The target is the GRAM domain of human protein FAN.

Target sequence: RLARTSFDKNRFQNISEKLHMECKAEMVTPLVTNPGHVCITDTNLYFQPLNGYPKPVVQITLQDVRRIYKRR

Starting binder: SDKLIKKILKTIKKLLKEFLKKNGLEESDKEIEKKAELILYIIIFLVFYLDPDDSGIKRARVTVPLKKGKPVTFTFTIDPDDDFTITAN

Folding the sequences together gives this model.
Amino acid sequence: RLARTSFDKNRFQNISEKLHMECKAEMVTPLVTNPGHVCITDTNLYFQPLNGYPKPVVQITLQDVRRIYKRR
Amino acid sequence: SDKLIKKILKTIKKLLKEFLKKNGLEESDKEIEKKAELILYIIIFLVFYLDPDDSGIKRARVTVPLKKGKPVTFTFTIDPDDDFTITAN
């Protein structure tokens, strides 16, 4: 079994979710870098930040991402 | 706007196609389209959702696996005027 990102797949909201992509990602501003691991399933995007204290996984539905896209 | 997002997606698709060709790899147009859309979702999330402060330059970096070969890293930069650049390496 290959090493995976630090994201725990047991934390998916629904057991039936199908994983589409796992990757490393970071947001970089002039002052702050926020690296983390991303998982996208057929219904959700999950982000596990790596910096600071342990933080809960950030979760957003793909439907909500599309709403940001439309409003933007 | 819808124009900005469509332009970003178009650029991601172009860069992904160029990266695959440069490295002697092939993925179907359908696979490229889907992968580009997923990368777009990650960029929207990182740049616009996680940090709603639009007063300065924002950058996101996403390292994405391919079906074969080495992963590709997209670096996305946008300023408060919505002028963006994207590179793929």

All structures and binding effects here are computed, and only experiments could confirm them.

The first step swaps E37→R, L38→N, I57→E and P71→K in the binder, and engagement with the target likely remains steady. On helix 2, N38 keeps leucine's contacts with target M21 and I40 but loses H20. The other three positions make little or no contact. The starting binder remains the best design so far.

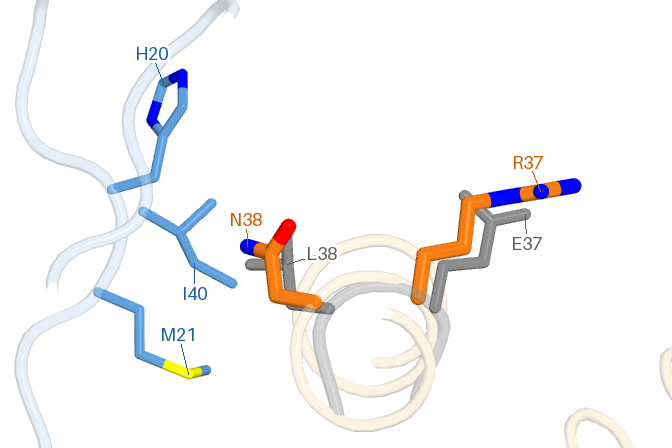
L38→N and E37→R near target H20, M21 and I40, with old side chains gray, new ones orange and target residues blue. The close-ups each come from a single predicted structure, whose polar contacts are dashed; some don't hold up in repeat predictions, and the text doesn't count them.

The K3→R, L38→N, G56→I variant, modelled with the target, is seemingly no different as a binder. N38 again gives up target H20, while I56 adds a loop side chain that reaches target T29. Position 3 stays out of contact. Nothing is kept.

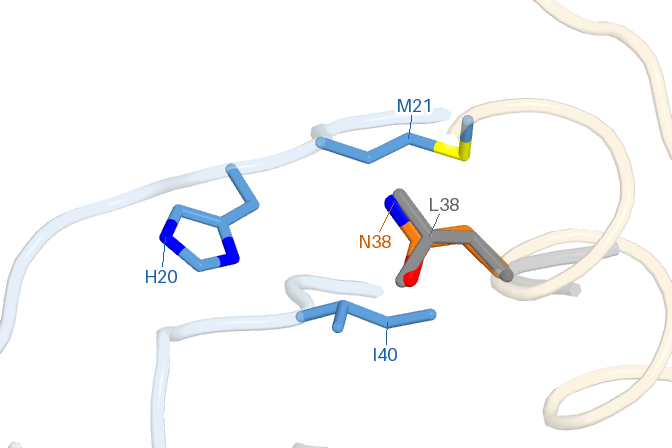
L38→N beside target H20, M21 and I40.

In the calculation, D51→N with I57→E appears neutral. Loop residue 51 rests against target M27 with or without its charge, and position 57 loses only a glancing touch on target P30. Neither swap is kept.

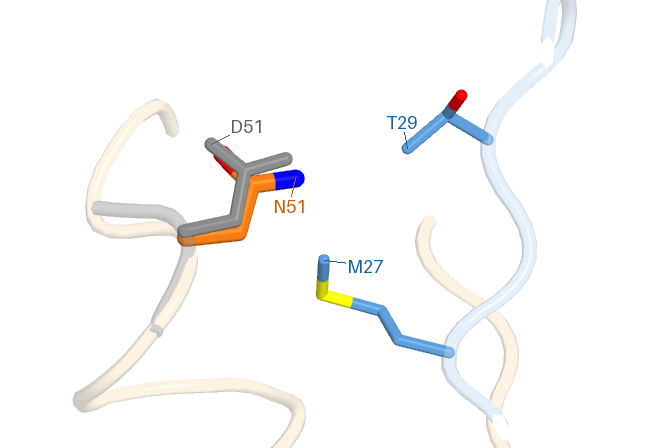
D51→N beside target M27 and T29.

The I42→T, I86→L form is predicted to grip about as tightly and is set aside. On helix 2, the smaller, more polar threonine holds target V38 but no longer reaches target I40. Position 86 has no lasting target contact either way.

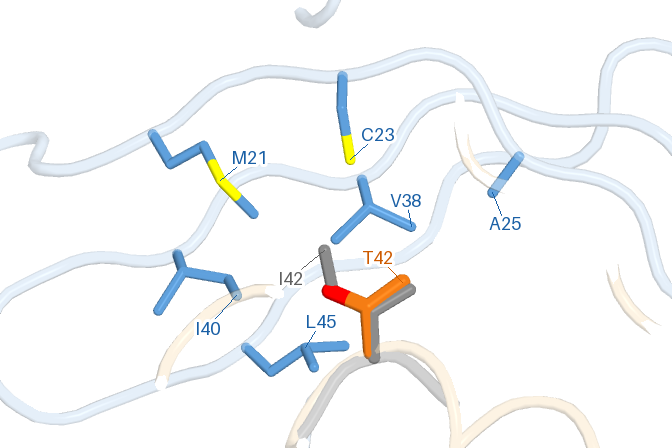
I42→T among target M21, C23, A25, V38, I40 and L45.

With I5→W and L38→A, engagement likely stays level, so neither is adopted. W5 on helix 1 still lies against target Y69, adding a hydrogen bond to its backbone and a contact with target R72. A38 retains only target M21. Gain and loss may cancel, or both may matter little.

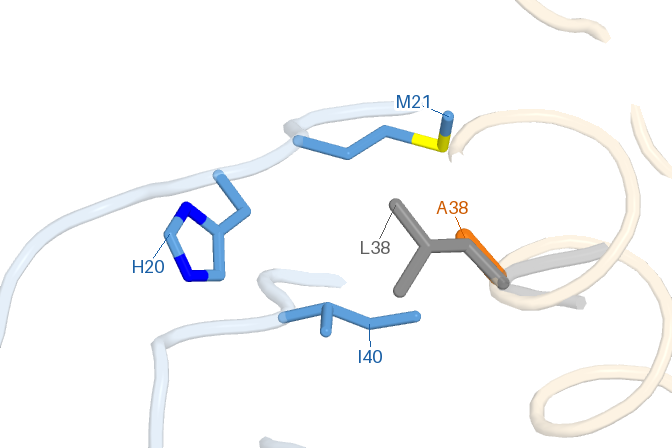
L38→A beside target H20, M21 and I40.

The modelled L38→D, Y41→A, L50→Q variant seems to bind much like the best design so far, which stands. D38 loses target H20, and A41 loses tyrosine's hold on target V65 and R66. Q50 trades a nonpolar contact with target F47 for a hydrogen bond to target N34. These helix 2 positions look tolerant.

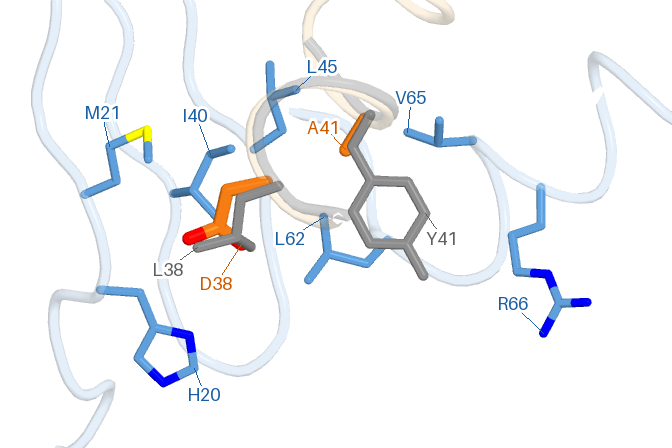
Y41→A and L38→D with target H20, M21, I40, L45, L62, V65 and R66.

Y41→I with D51→N is computed to be neutral and is not retained. I41 gives up the hydrogen bond to target R66 but sits against target I40 and V65, nonpolar partners that suit it. N51 stays on target M27.

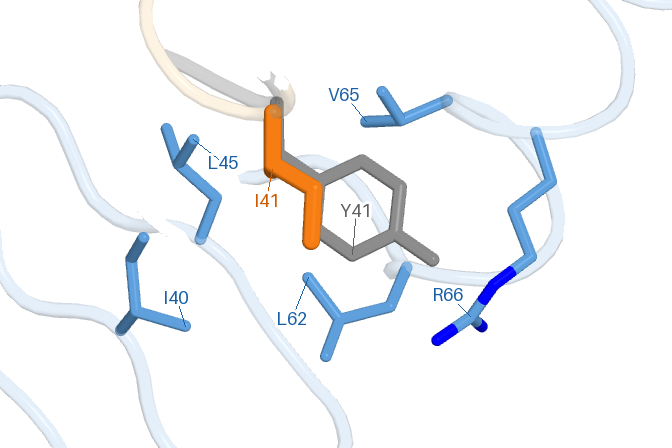
Y41→I among target I40, L45, L62, V65 and R66.

The Y41→L, A60→N, R61→H, V64→Y form is expected to grip far less tightly and is dropped. It cannot be placed reliably on the target, so its contacts are unknown. Three swaps fall on strand 1, where R61 had a salt bridge to target E26 and V64 met target M21. Disturbing this strand is a plausible cause, though no swap is isolated.

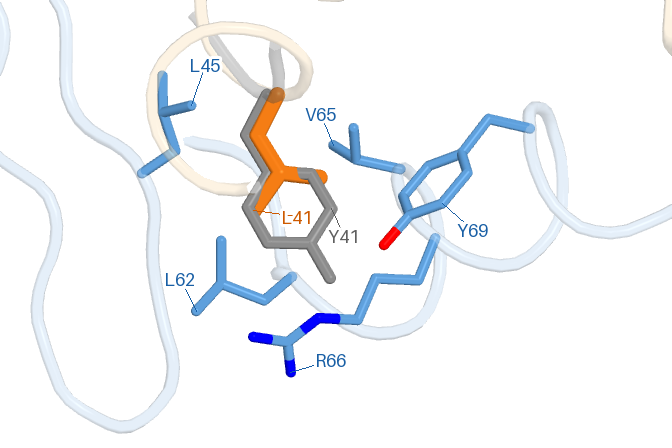
Y41→L with target L45, L62, V65, R66 and Y69.

With S1→E, D2→W and R61→Q, engagement likely fades, and the swaps are discarded. Q61 keeps the backbone hydrogen bond to target E26 but loses the salt bridge and side-chain contact. E1 exchanges a backbone hydrogen bond to target R72 for contacts with R71 and R72, and W2 settles on target Y69. The lost charge pair may explain the decline, although the changed terminus could contribute.

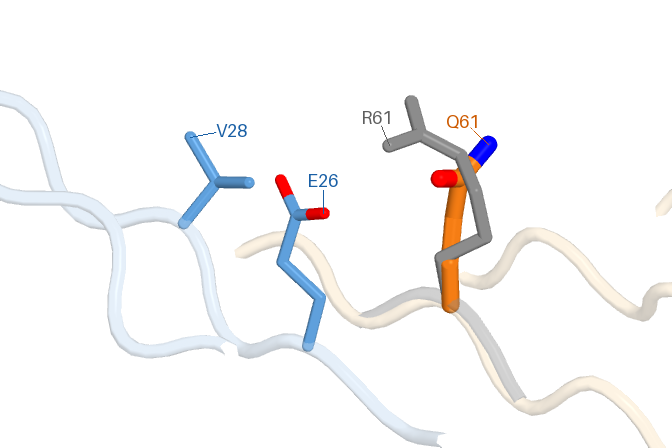
R61→Q beside target E26 and V28.

Modelled in complex, the E26→D, E37→R, L38→N, P71→K variant seems neither stronger nor weaker. Binder positions 26, 37 and 71 make no lasting target contact, and N38 again holds target M21 and I40. The starting binder is still the best design so far.

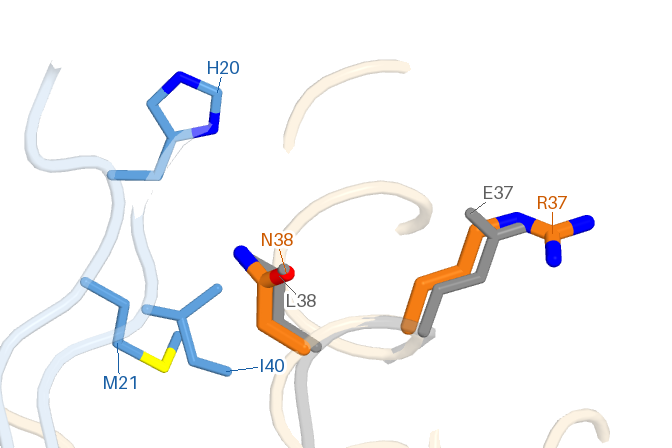
L38→N and E37→R near target H20, M21 and I40.

In the calculation, S1→Q, L4→Y and V62→Y appear to compromise binding severely, and they are rejected. No dependable bound structure emerges to explain this. V62 on strand 1 only grazed target C23, K24 and A25, so a bulky tyrosine might upset the strand pairing, but the swaps near the terminus cannot be excluded.

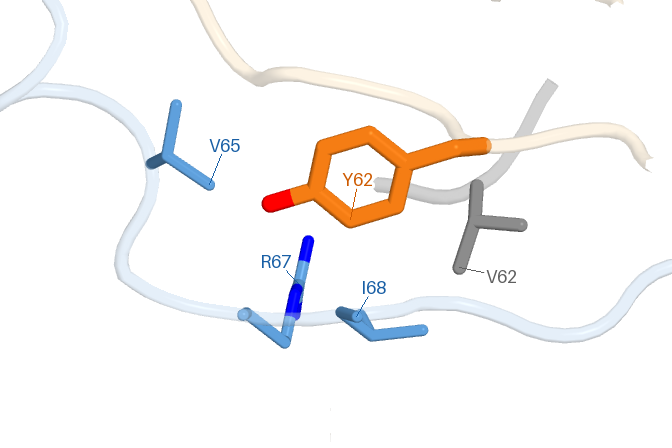
V62→Y with target V65, R67 and I68, the old binder laid onto the new pose.

The F48→E, V62→F, D82→L form is predicted to hold less tightly and is also dropped. Target R72 loses both the ring of binder F48 and its salt bridge with binder D82, while F62 leans on target A25. Binder F45 and Y49 also slip off target I60. A charge on the nonpolar face of helix 2, the lost pair and added strand bulk could each cost something.

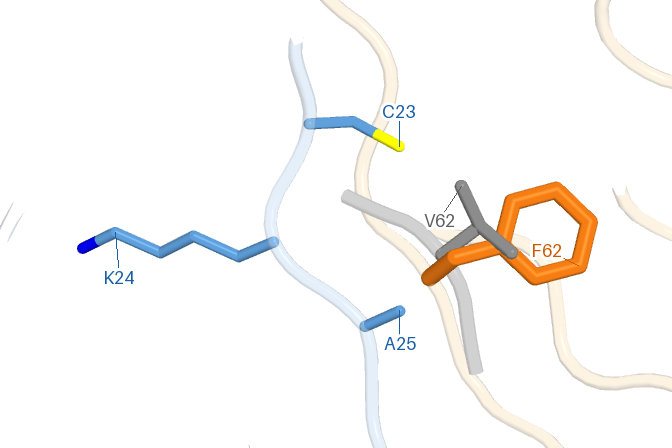
V62→F beside target C23, K24 and A25.

With L38→N, D51→N, I57→E and R59→T, engagement likely intensifies, and all four enter the best design so far. T59 preserves arginine's backbone hydrogen bond and contact with target V28, and neighbouring K58 now meets target M27. The other three behave as in earlier neutral steps. That points toward threonine, whose branched side chain favors strands, but it is not tested alone and the combination may matter.

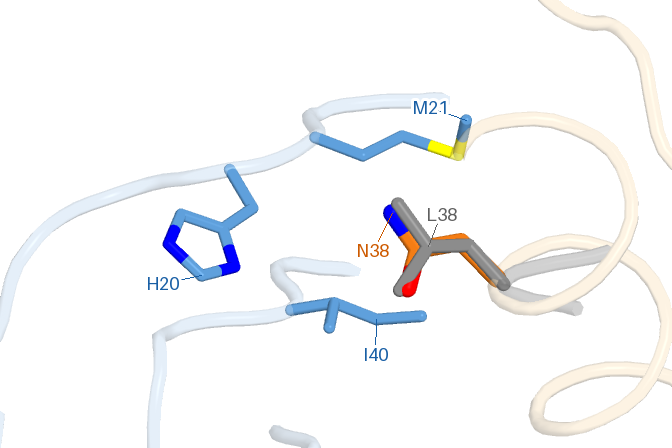
L38→N with target H20, M21 and I40.

The K3→R, L50→Y variant is seemingly a stronger binder in the model, and both swaps carry forward. Y50, at the end of helix 2, lies against target F47 as leucine did, and R3 has no stable contact here. Two aromatic rings may fit together well, but the unchanged contacts do not explain the gain.

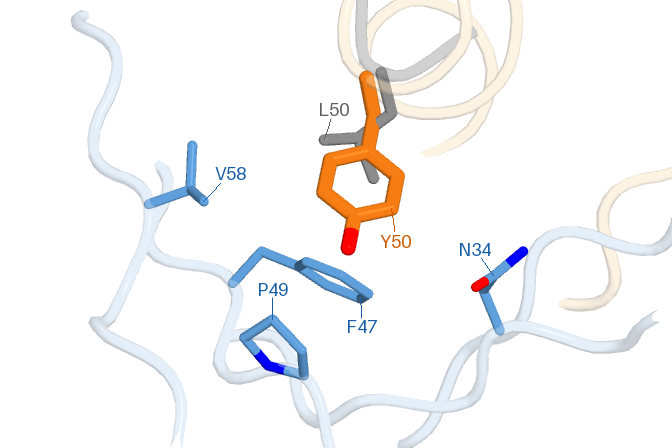
L50→Y among target N34, F47, P49 and V58.

Computationally, K10→P, G56→I and K58→T appear to boost binding, and they join the best design so far. I56 reaches target T29 where glycine offered nothing, T58 stays on target M27, and P10 in helix 1 is off the interface. G56→I was earlier part of a neutral step, so its contact alone may not account for the result.

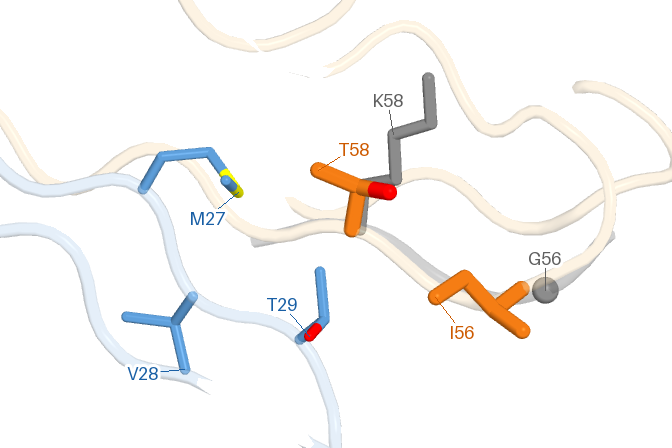
K58→T and G56→I along target M27, V28 and T29.

The I44→T, Y50→S, I56→L, T59→M form is expected to grip far more loosely and is discarded. In the best design so far, Y50 now spans target M27, N34 and F47, whereas serine only brushes M27. Binder N51 and T58 lose M27 too. T44 keeps its partners with a more polar side chain, L56 shifts from target T29 to L31, and M59 adds contact with target V28. Loosening around M27 is one possible cause.

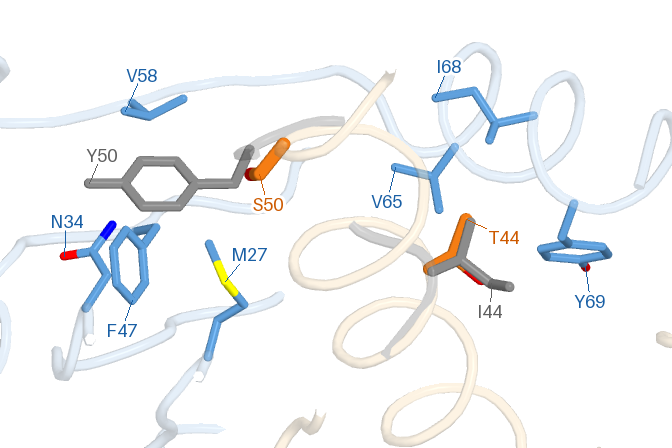
I44→T and Y50→S with target M27, N34, F47, V58, V65, I68 and Y69.

With Y41→T, A60→R and R61→Y, engagement likely weakens, so none is kept. T41 loses target L62 but hydrogen-bonds to target R66 and Y69, and position 60 still only skims the target. Y61 retains the backbone bond and lies across target E26 and V28, without a salt bridge. This again suggests that E26 prefers a positive partner.

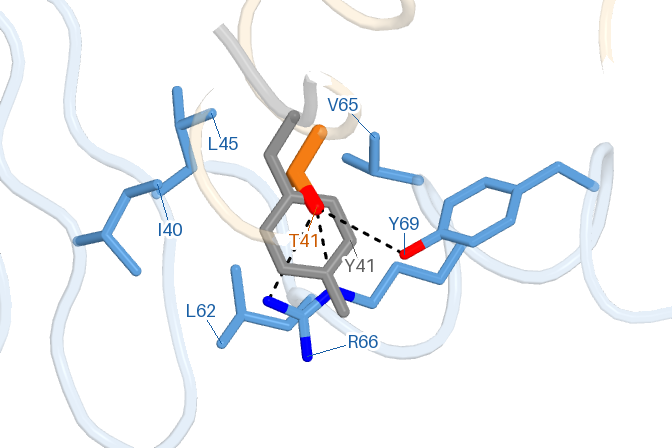
Y41→T among target I40, L45, L62, V65, R66 and Y69.

The modelled R3→K, I42→T, Y50→L variant seems to bind about equally well and is not adopted. K3 lacks the hydrogen bond that R3 now makes to the backbone of target R72. T42 loses target I40, and L50 keeps target M27 and F47 but not N34. Two accepted swaps are reversed here, so neither looks essential in this setting.

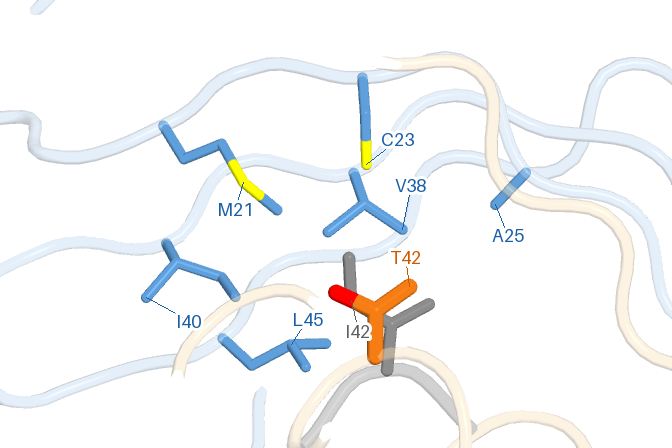
I42→T with target M21, C23, A25, V38, I40 and L45.

The best design overall carries K3→R, K10→P, L38→N, L50→Y, D51→N, G56→I, I57→E, K58→T and R59→T, and is predicted to bind far better than the start.

Final binder: SDRLIKKILPTIKKLLKEFLKKNGLEESDKEIEKKAENILYIIIFLVFYYNPDDSIETTARVTVPLKKGKPVTFTFTIDPDDDFTITAN

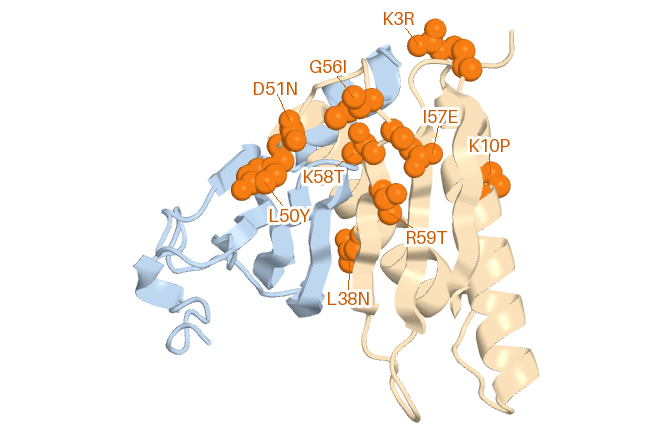
The whole final complex, with the target pale blue, the binder pale orange and side chains that differ from the start as orange spheres.

The predictions favor a binder that combines a largely nonpolar helix face with a paired strand. On helix 2, I44, F45, L46, F48 and Y49 cover the target surface around F47, I60, V65 and I68, although F45, L46 and Y49 are never varied. Binder position 50 does well with tyrosine or leucine near target M27 and F47, and tolerates glutamine in the starting design. Positions 38, 41 and 42 accept some smaller or more polar residues.

On strand 1, binder residues 59, 61 and 63 make backbone hydrogen bonds to target V28, E26 and K24. The favored design has threonines at 58 and 59, isoleucine at nearby 56, and two salt bridges, from binder R61 to target E26 and from binder D82 to target R72.

The predictions disfavor variants that replace R61, put an aromatic ring at 62, remove F48 and D82 together, or combine threonine at 44 with serine at 50. Each of these comes with other swaps, so each warning remains an inference.